# Minibinder design against a bacterial DUF2200 family protein

Target sequence: MDNTRVYRMTFASVYPHYMAKAEKKGRTKTEVDEIIFWLTGYDAEALQEHINKKTDFEQFFTQAPQINPNVEDIEDPLMQRVRYLDKLIDELAKGKSTKKILRR

Starting binder: MSKEEIKEKIVERMLELVKKAKKKYFEKKAKSEEEKFDVEAYLFVEFPSAFFDPKKFKEDAKKYKKFKKFVEELEKHPELADEIFDELIERYQQ

Folding the sequences together gives this model.
Amino acid sequence: MDNTRVYRMTFASVYPHYMAKAEKKGRTKTEVDEIIFWLTGYDAEALQEHINKKTDFEQFFTQAPQINPNVEDIEDPLMQRVRYLDKLIDELAKGKSTKKILRR
Amino acid sequence: MSKEEIKEKIVERMLELVKKAKKKYFEKKAKSEEEKFDVEAYLFVEFPSAFFDPKKFKEDAKKYKKFKKFVEELEKHPELADEIFDELIERYQQ
Repeated sequence: MDNTRVYRMTFASVYPHYMAKAEKKGRTKTEVDEIIFWLTGYDAEALQEHINKKTDFEQFFTQAPQINPNVEDIEDPLMQRVRYLDKLIDELAKGKSTKKILRR
Repeated sequence: MSKEEIKEKIVERMLELVKKAKKKYFEKKAKSEEEKFDVEAYLFVEFPSAFFDPKKFKEDAKKYKKFKKFVEELEKHPELADEIFDELIERYQQ
């Protein structure tokens, strides 16, 4: 797949599938949202607004109030942020505690 | 097995996954006609290694028993991942 295709995907289109992936393994909406809040600095109202407006991943991460500083430097920071979100949800689905996932 | 036969068999098996996921998705959503099941987003979430790099399709496929026989054939034809995803998106948007 082309990286441009990923950037044009909307957060709203992906979010239900992250939820389904987590719920399949007994995790909760609260835990999924907590990861997203930690990673981006968004709160619940901002997240819902991006869902309602169908914000794409490029704008979703560009507009984030913060990106958690544990994200590694790479040549394509936007793609790194998308891949990191995916990694964190996968850790949640594999049973890792949110205390460990959130790198607090 | 020809390249085209491999592609068709994998498409069939992935379509089964997509249909099952769509059924579960709408069972939870009940009555919302404005929400659509986005096949591309589903594939991104469930096949993330392949989505970023077609050569890594086998990494995502290993977790599904129905793909076990095709992992070695996929390694021989890494370009198939994009073709398979495009075909699934096209077929399911009907």

All structures and binding outcomes here are computed, and none has been measured.

## The central helix and the target's N-terminus

The first mutant makes the swaps D38E, Y42M, F44M and I89V in the starting binder. D38 touches target S13 and has a backbone hydrogen bond to target H17, against which Y42 rests. F44 sits among target M9, V14, F57 and V82, and I89 grazes target R5. The mutant is far inferior by the score. It has no reliable bound pose, so the lost aromatic rings are only a possible cause.

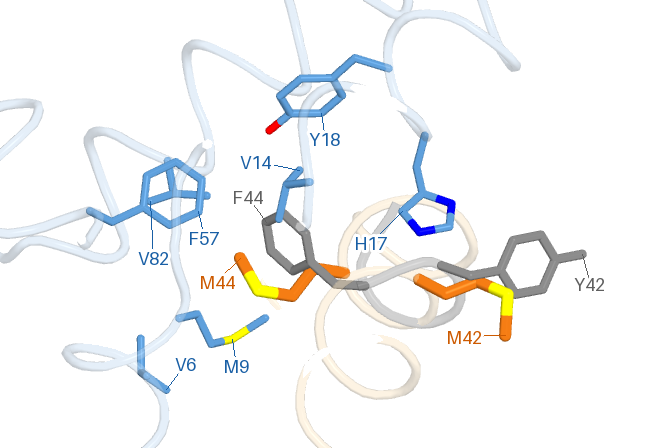
F44M and Y42M near target M9, V14 and H17, with old side chains gray, new ones orange and target residues blue. Each close-up shows one of several predicted models, with close polar atoms joined by dashes; the text counts only contacts that most of the models share.

Next, the starting binder receives F51Y and D82E. F51 lies against target M1, V6 and M9, and D82 hydrogen-bonds to that M1's backbone. This pair is expected to give a stronger binder and becomes the template, the best design so far, on which mutants are built and judged. Y51 adds target R5 to its contacts, while E82 touches target M1 and forms a salt bridge with R5. The longer acid probably reaches the arginine more easily, though either swap could account for the gain.

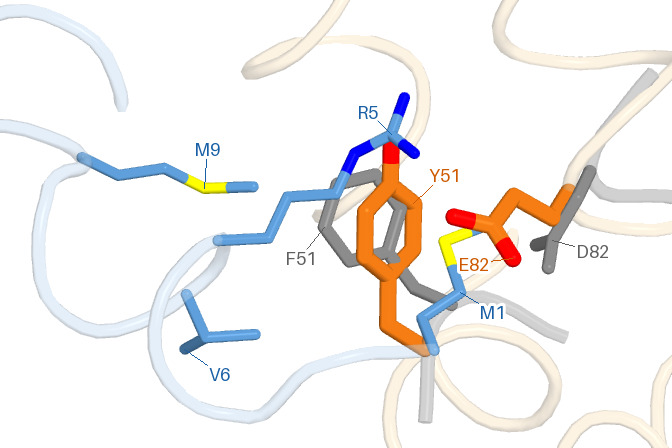
F51Y and D82E beside target M1, R5, V6 and M9.

V11I, F37R, V45Y and E46N come together. V11 has no lasting target contact, F37 touches target H17, and V45 nestles against target H17, Y18 and K21, with a backbone hydrogen bond to that lysine, which E46 brushes. A much weaker binder is expected. No dependable pose emerges; tyrosine may be too bulky for the valine's space.

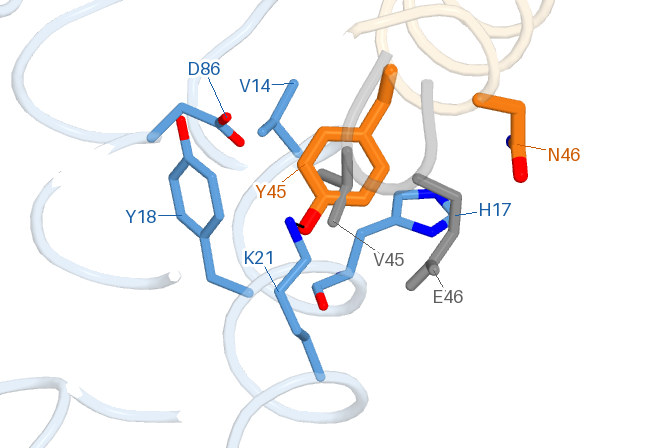
V45Y and E46N near target H17, Y18 and K21.

## The target's M79 and H17 surfaces

Another mutant combines E35L, E46N, F52L and D86Y. E35 makes no steady contact, E46 skims target K21, F52 covers target M79, V82, R83 and D86, and binder D86 pairs with target R5. By the score, it is inferior to the template. L52 keeps only target M79 and R83, Y86 rests on target M1, and positions 82 and 86 lose their salt bridges. Both reduced packing and lost charge pairing could contribute.

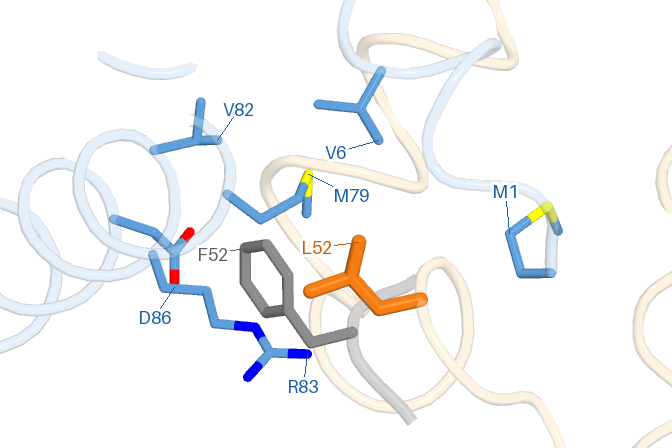
F52L against target M79, V82, R83 and D86.

F52M replaces the same ring, alongside K63R at a lysine that just reaches target D90. The expected result is a weaker binder. Like leucine, M52 misses target V82 and D86, suggesting that a flat ring covers this surface better. However, R63 also sits near the like charge of target K21, and binder E82 loses its salt bridge.

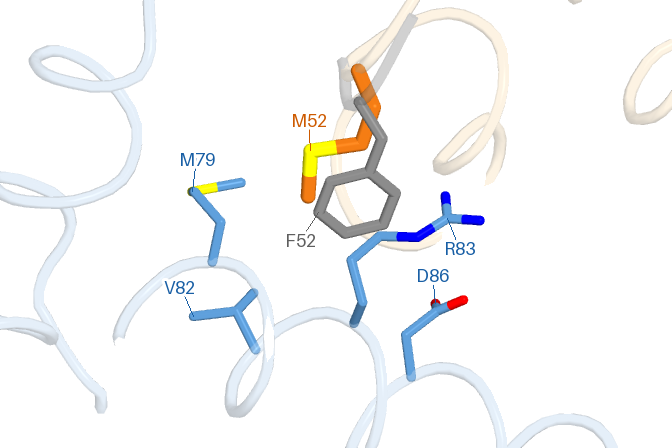
F52M against target M79, V82, R83 and D86.

Y42S alone changes the tyrosine lying on target H17. This mutant is far inferior by the score and cannot be placed with confidence. Serine is probably too small to replace the packing of ring against ring.

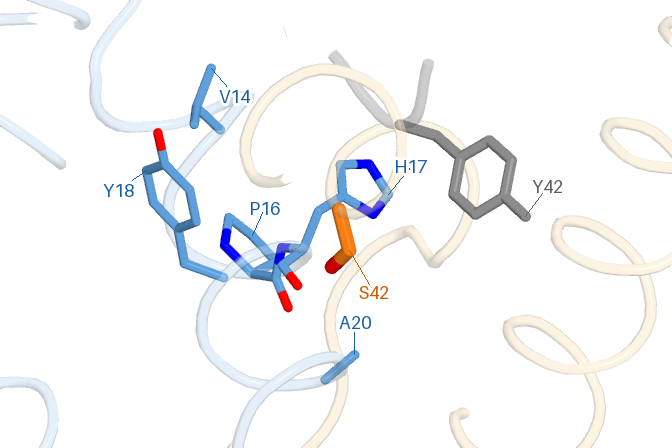
Y42S laid onto the template's pose, near target P16, H17 and Y18.

D38P alters the loop residue contacting target S13 and H17, while P48V alters the proline against target D86. Much weaker binding is expected, and the pose is uncertain. Proline restricts the backbone and lacks an amide hydrogen, so adding or removing it may distort the segments flanking the binder's second helix.

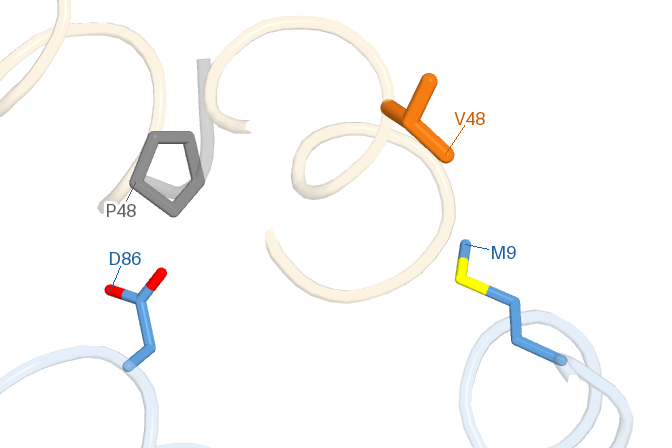
P48V laid onto the template's pose, with target M9 and D86.

The next swaps are E35V, F44H, F52W and F85D. E35 has no stable partner, F44 contacts target V6, M9, V14, F57 and V82, F52 covers the target's M79 patch, and F85 touches target M1. The combination is inferior by the score. H44 keeps target M9 and hydrogen-bonds to target D86 but gives up its other hydrophobic neighbors, plausibly a poor trade. W52 retains target M79, V82 and R83, V35 brushes target A12 and P16, and D85 loses contact. Binder K28 also loses its salt bridge to target E23.

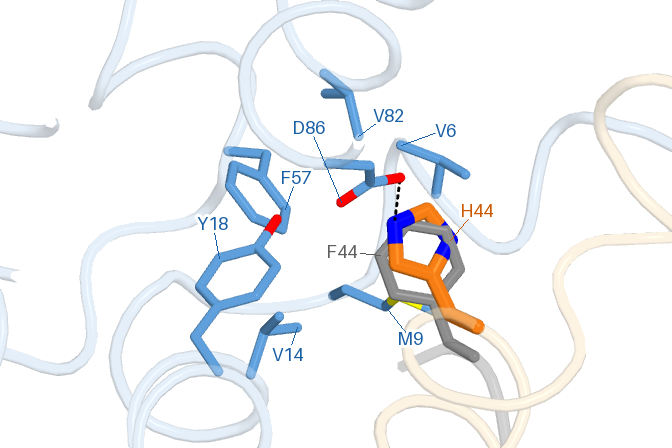
F44H among target V6, M9, V14, F57, V82 and D86.

## Rings and charges around target M1, R5 and H17

Y51K and I89W replace the ring on target M1, R5, V6 and M9 and the isoleucine grazing that R5. This is expected to be a far weaker binder. There is no trustworthy pose to inspect, but lysine would remove aromatic packing and bring a positive charge near the arginine.

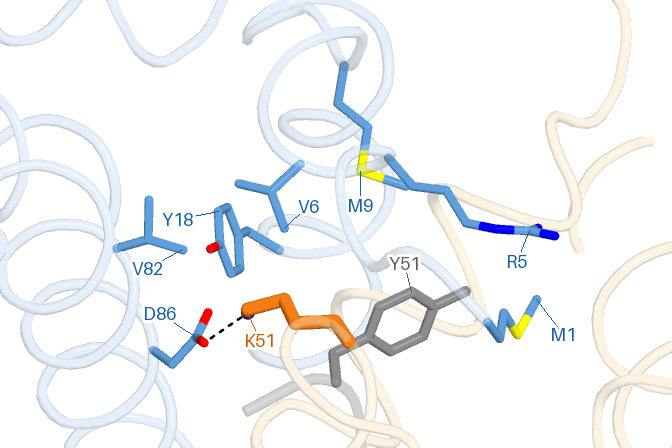
Y51K near target M1, R5, V6 and M9.

A50D changes an alanine at the edge of target M1, and E82L changes the acid contacting target M1 and R5. The mutant proves inferior by the score. Neither new residue holds a target contact, and the missing salt bridge is a likely cost.

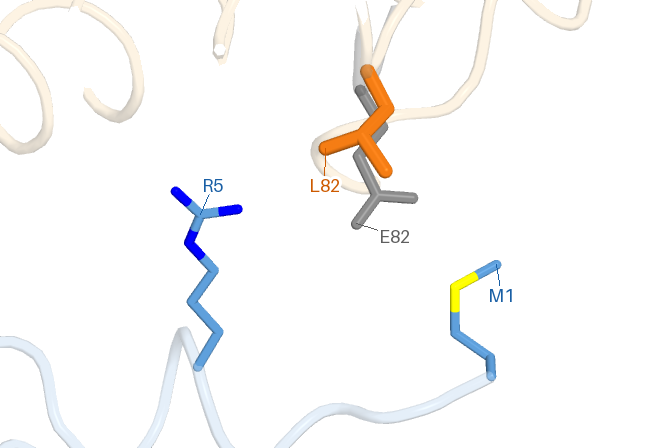
E82L beside target M1 and R5.

D86W replaces the binder aspartate paired with target R5. Binding is expected to weaken. Tryptophan lies against target M1 and R5, but the aspartate's salt bridge disappears, as does that of binder E82. As with tyrosine here, added packing apparently fails to repay lost charge pairing.

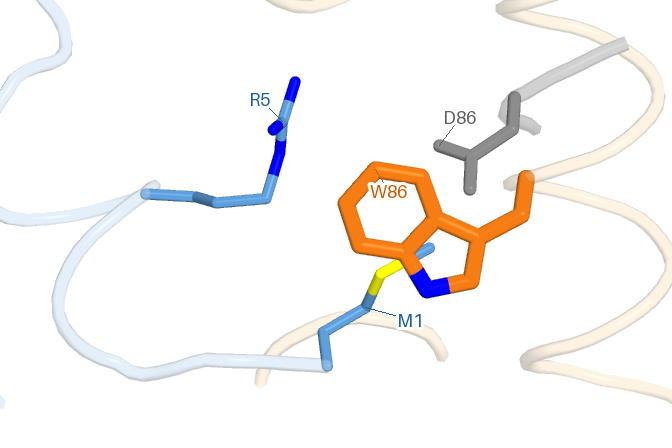
Binder D86W beside target M1 and R5.

Y42Q puts an amide in place of the ring on target H17. By the score it is far inferior, and no convincing pose results. Together with serine and methionine, it suggests that neither polarity nor a flexible chain substitutes for this ring.

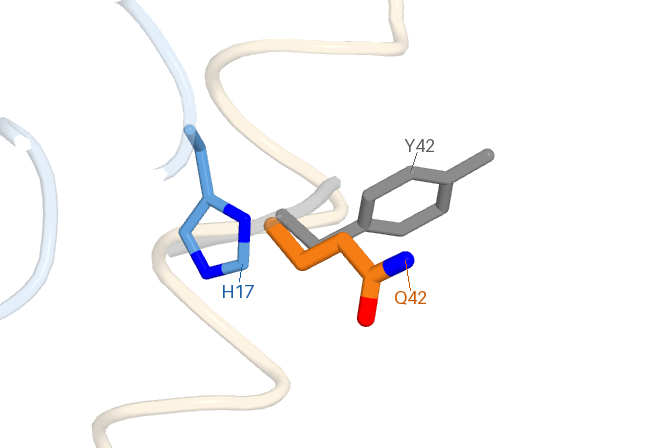
Y42Q beside target H17.

F85I shrinks a side chain resting on target M1. The mutant is superior by the score and becomes the template. I85 only grazes target R5, so the contacts do not explain the gain.

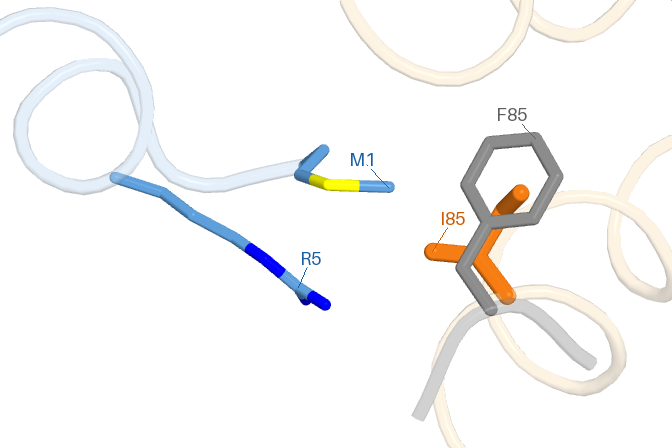
F85I near target M1 and R5.

## The hydrophobic center and the target's S13–E23 helix

F44L, D53K, E82D and I89P are made together. F44 fills the hydrophobic center, D53 skims target R83, E82 rests on target M1, and I89 brushes target R5. A weaker binder is expected. L44 reaches only target M9 and V14. K53 pairs with target E72 but lies near positive R83, and D82 bridges to target R5 while binder E40 loses its own bridge there. An underfilled center and a proline within a helix are both plausible causes.

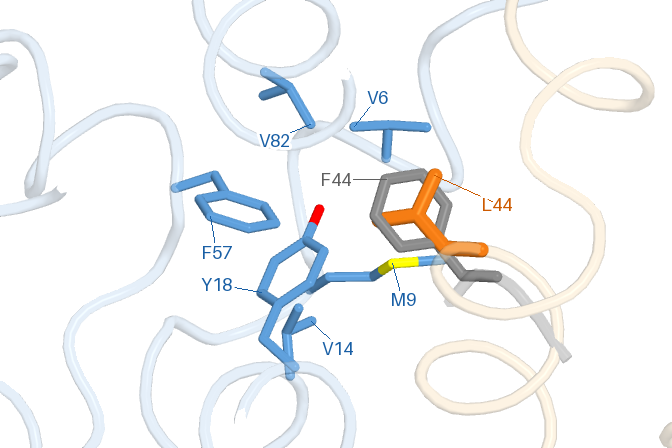
F44L among target V6, M9, V14, F57 and V82.

Among K29Y, A41D, K58Y and A61L, only A41D changes a residue with steady contacts, at target S13 and V14. This mutant is expected to be a stronger binder, and all its swaps enter the template. Y29 lies along target P16, M19, A20 and E23, hydrogen-bonding to the glutamate. D41 keeps alanine's contacts and adds a hydrogen bond to target S13, while Y58 and L61 make no lasting contact. Elsewhere, binder Y64 gains a hydrogen bond to target K24, and F44 loses target V14 and F57. Broader coverage of the target helix probably helps, but no swap can be credited alone.

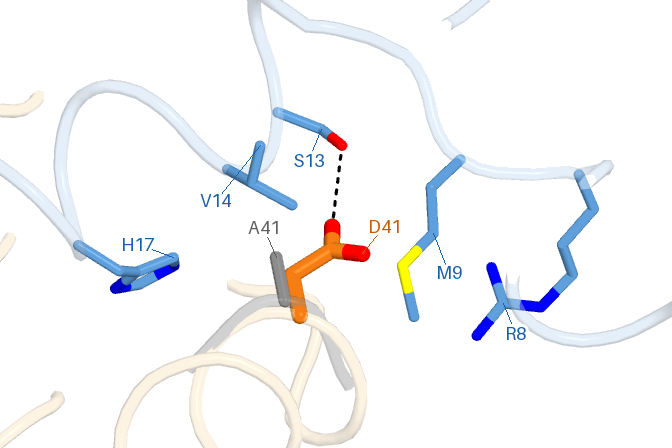
A41D near target R8, S13 and V14.

Y29H, K31Y, P48K and A50F follow. Y29 spans that target helix, K31 skims target Q48, I51 and N52, P48 touches target D86, and A50 grazes target M1. The result is far inferior by the score. H29 keeps only target M19, Y31 meets target P16, and F50 meets target R5. K48 forms salt bridges with target D86 and D90 but approaches target K21. Binder Y42 leaves target H17 and V45 loses its backbone hydrogen bond, suggesting that the new contacts come at the expense of central ones.

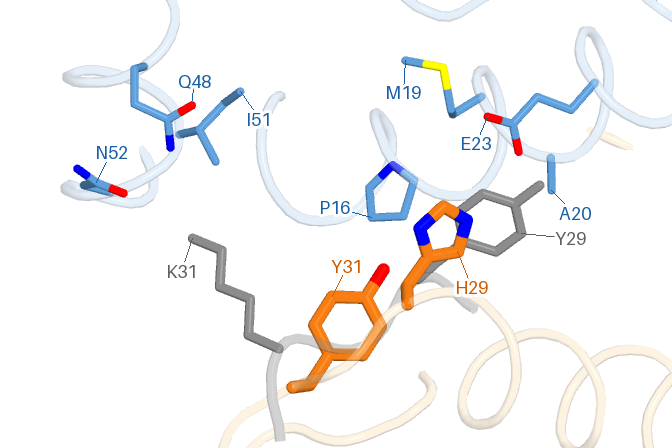
Y29H and K31Y with target P16, M19, E23 and I51.

Y25L replaces a ring lying on target P16 and H17. This single swap is expected to give a much weaker binder. L25 keeps only the proline, and binder Y29 loses its packing on target P16, M19 and A20. Y25 therefore seems to support its neighbor as well as touching the target.

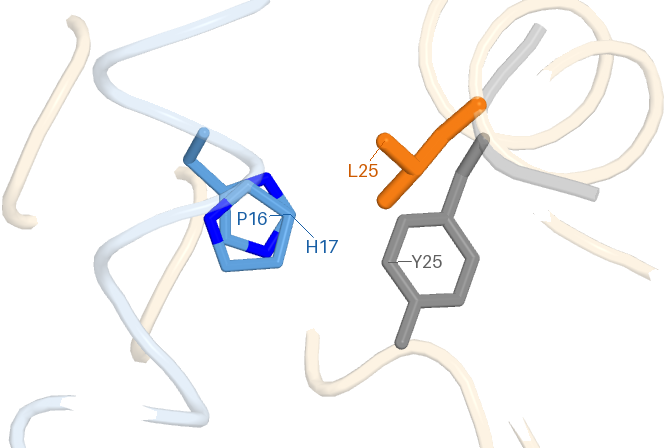
Y25L beside target P16 and H17.

## The whole interface

The best design carries K29Y, A41D, F51Y, K58Y, A61L, D82E and F85I. It is far superior to the start by the score, and its interface is predicted with confidence.

Best binder: MSKEEIKEKIVERMLELVKKAKKKYFEKYAKSEEEKFDVEDYLFVEFPSAYFDPKKFYEDLKKYKKFKKFVEELEKHPELAEEIIDELIERYQQ

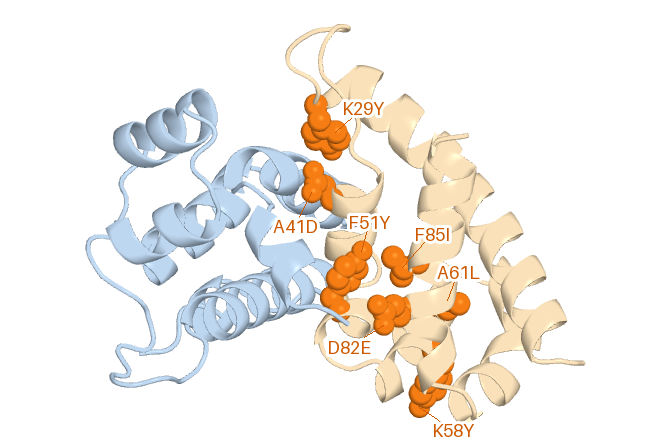
The final complex, with the target pale blue, the binder pale orange and side chains that differ from the start as orange spheres.

The predictions favor aromatic cover of the target helix around P16 and H17. Single swaps make the clearest case for binder Y25 and Y42. Y29 and D41 add hydrogen bonds along that helix, though they arrive together. Acids at binder positions 40, 82 and 86 complement target R5, and isoleucine is preferred to phenylalanine at 85.

Combined swaps point, less certainly, to F44 in the hydrophobic center, Y51 by target M1, F52 on the target's M79 patch, and compact V45 and P48 between them. The predictions disfavor trading these rings for smaller or more polar side chains, replacing the acids near target R5 with hydrophobic residues, and bringing more positive charge toward target R5 or K21.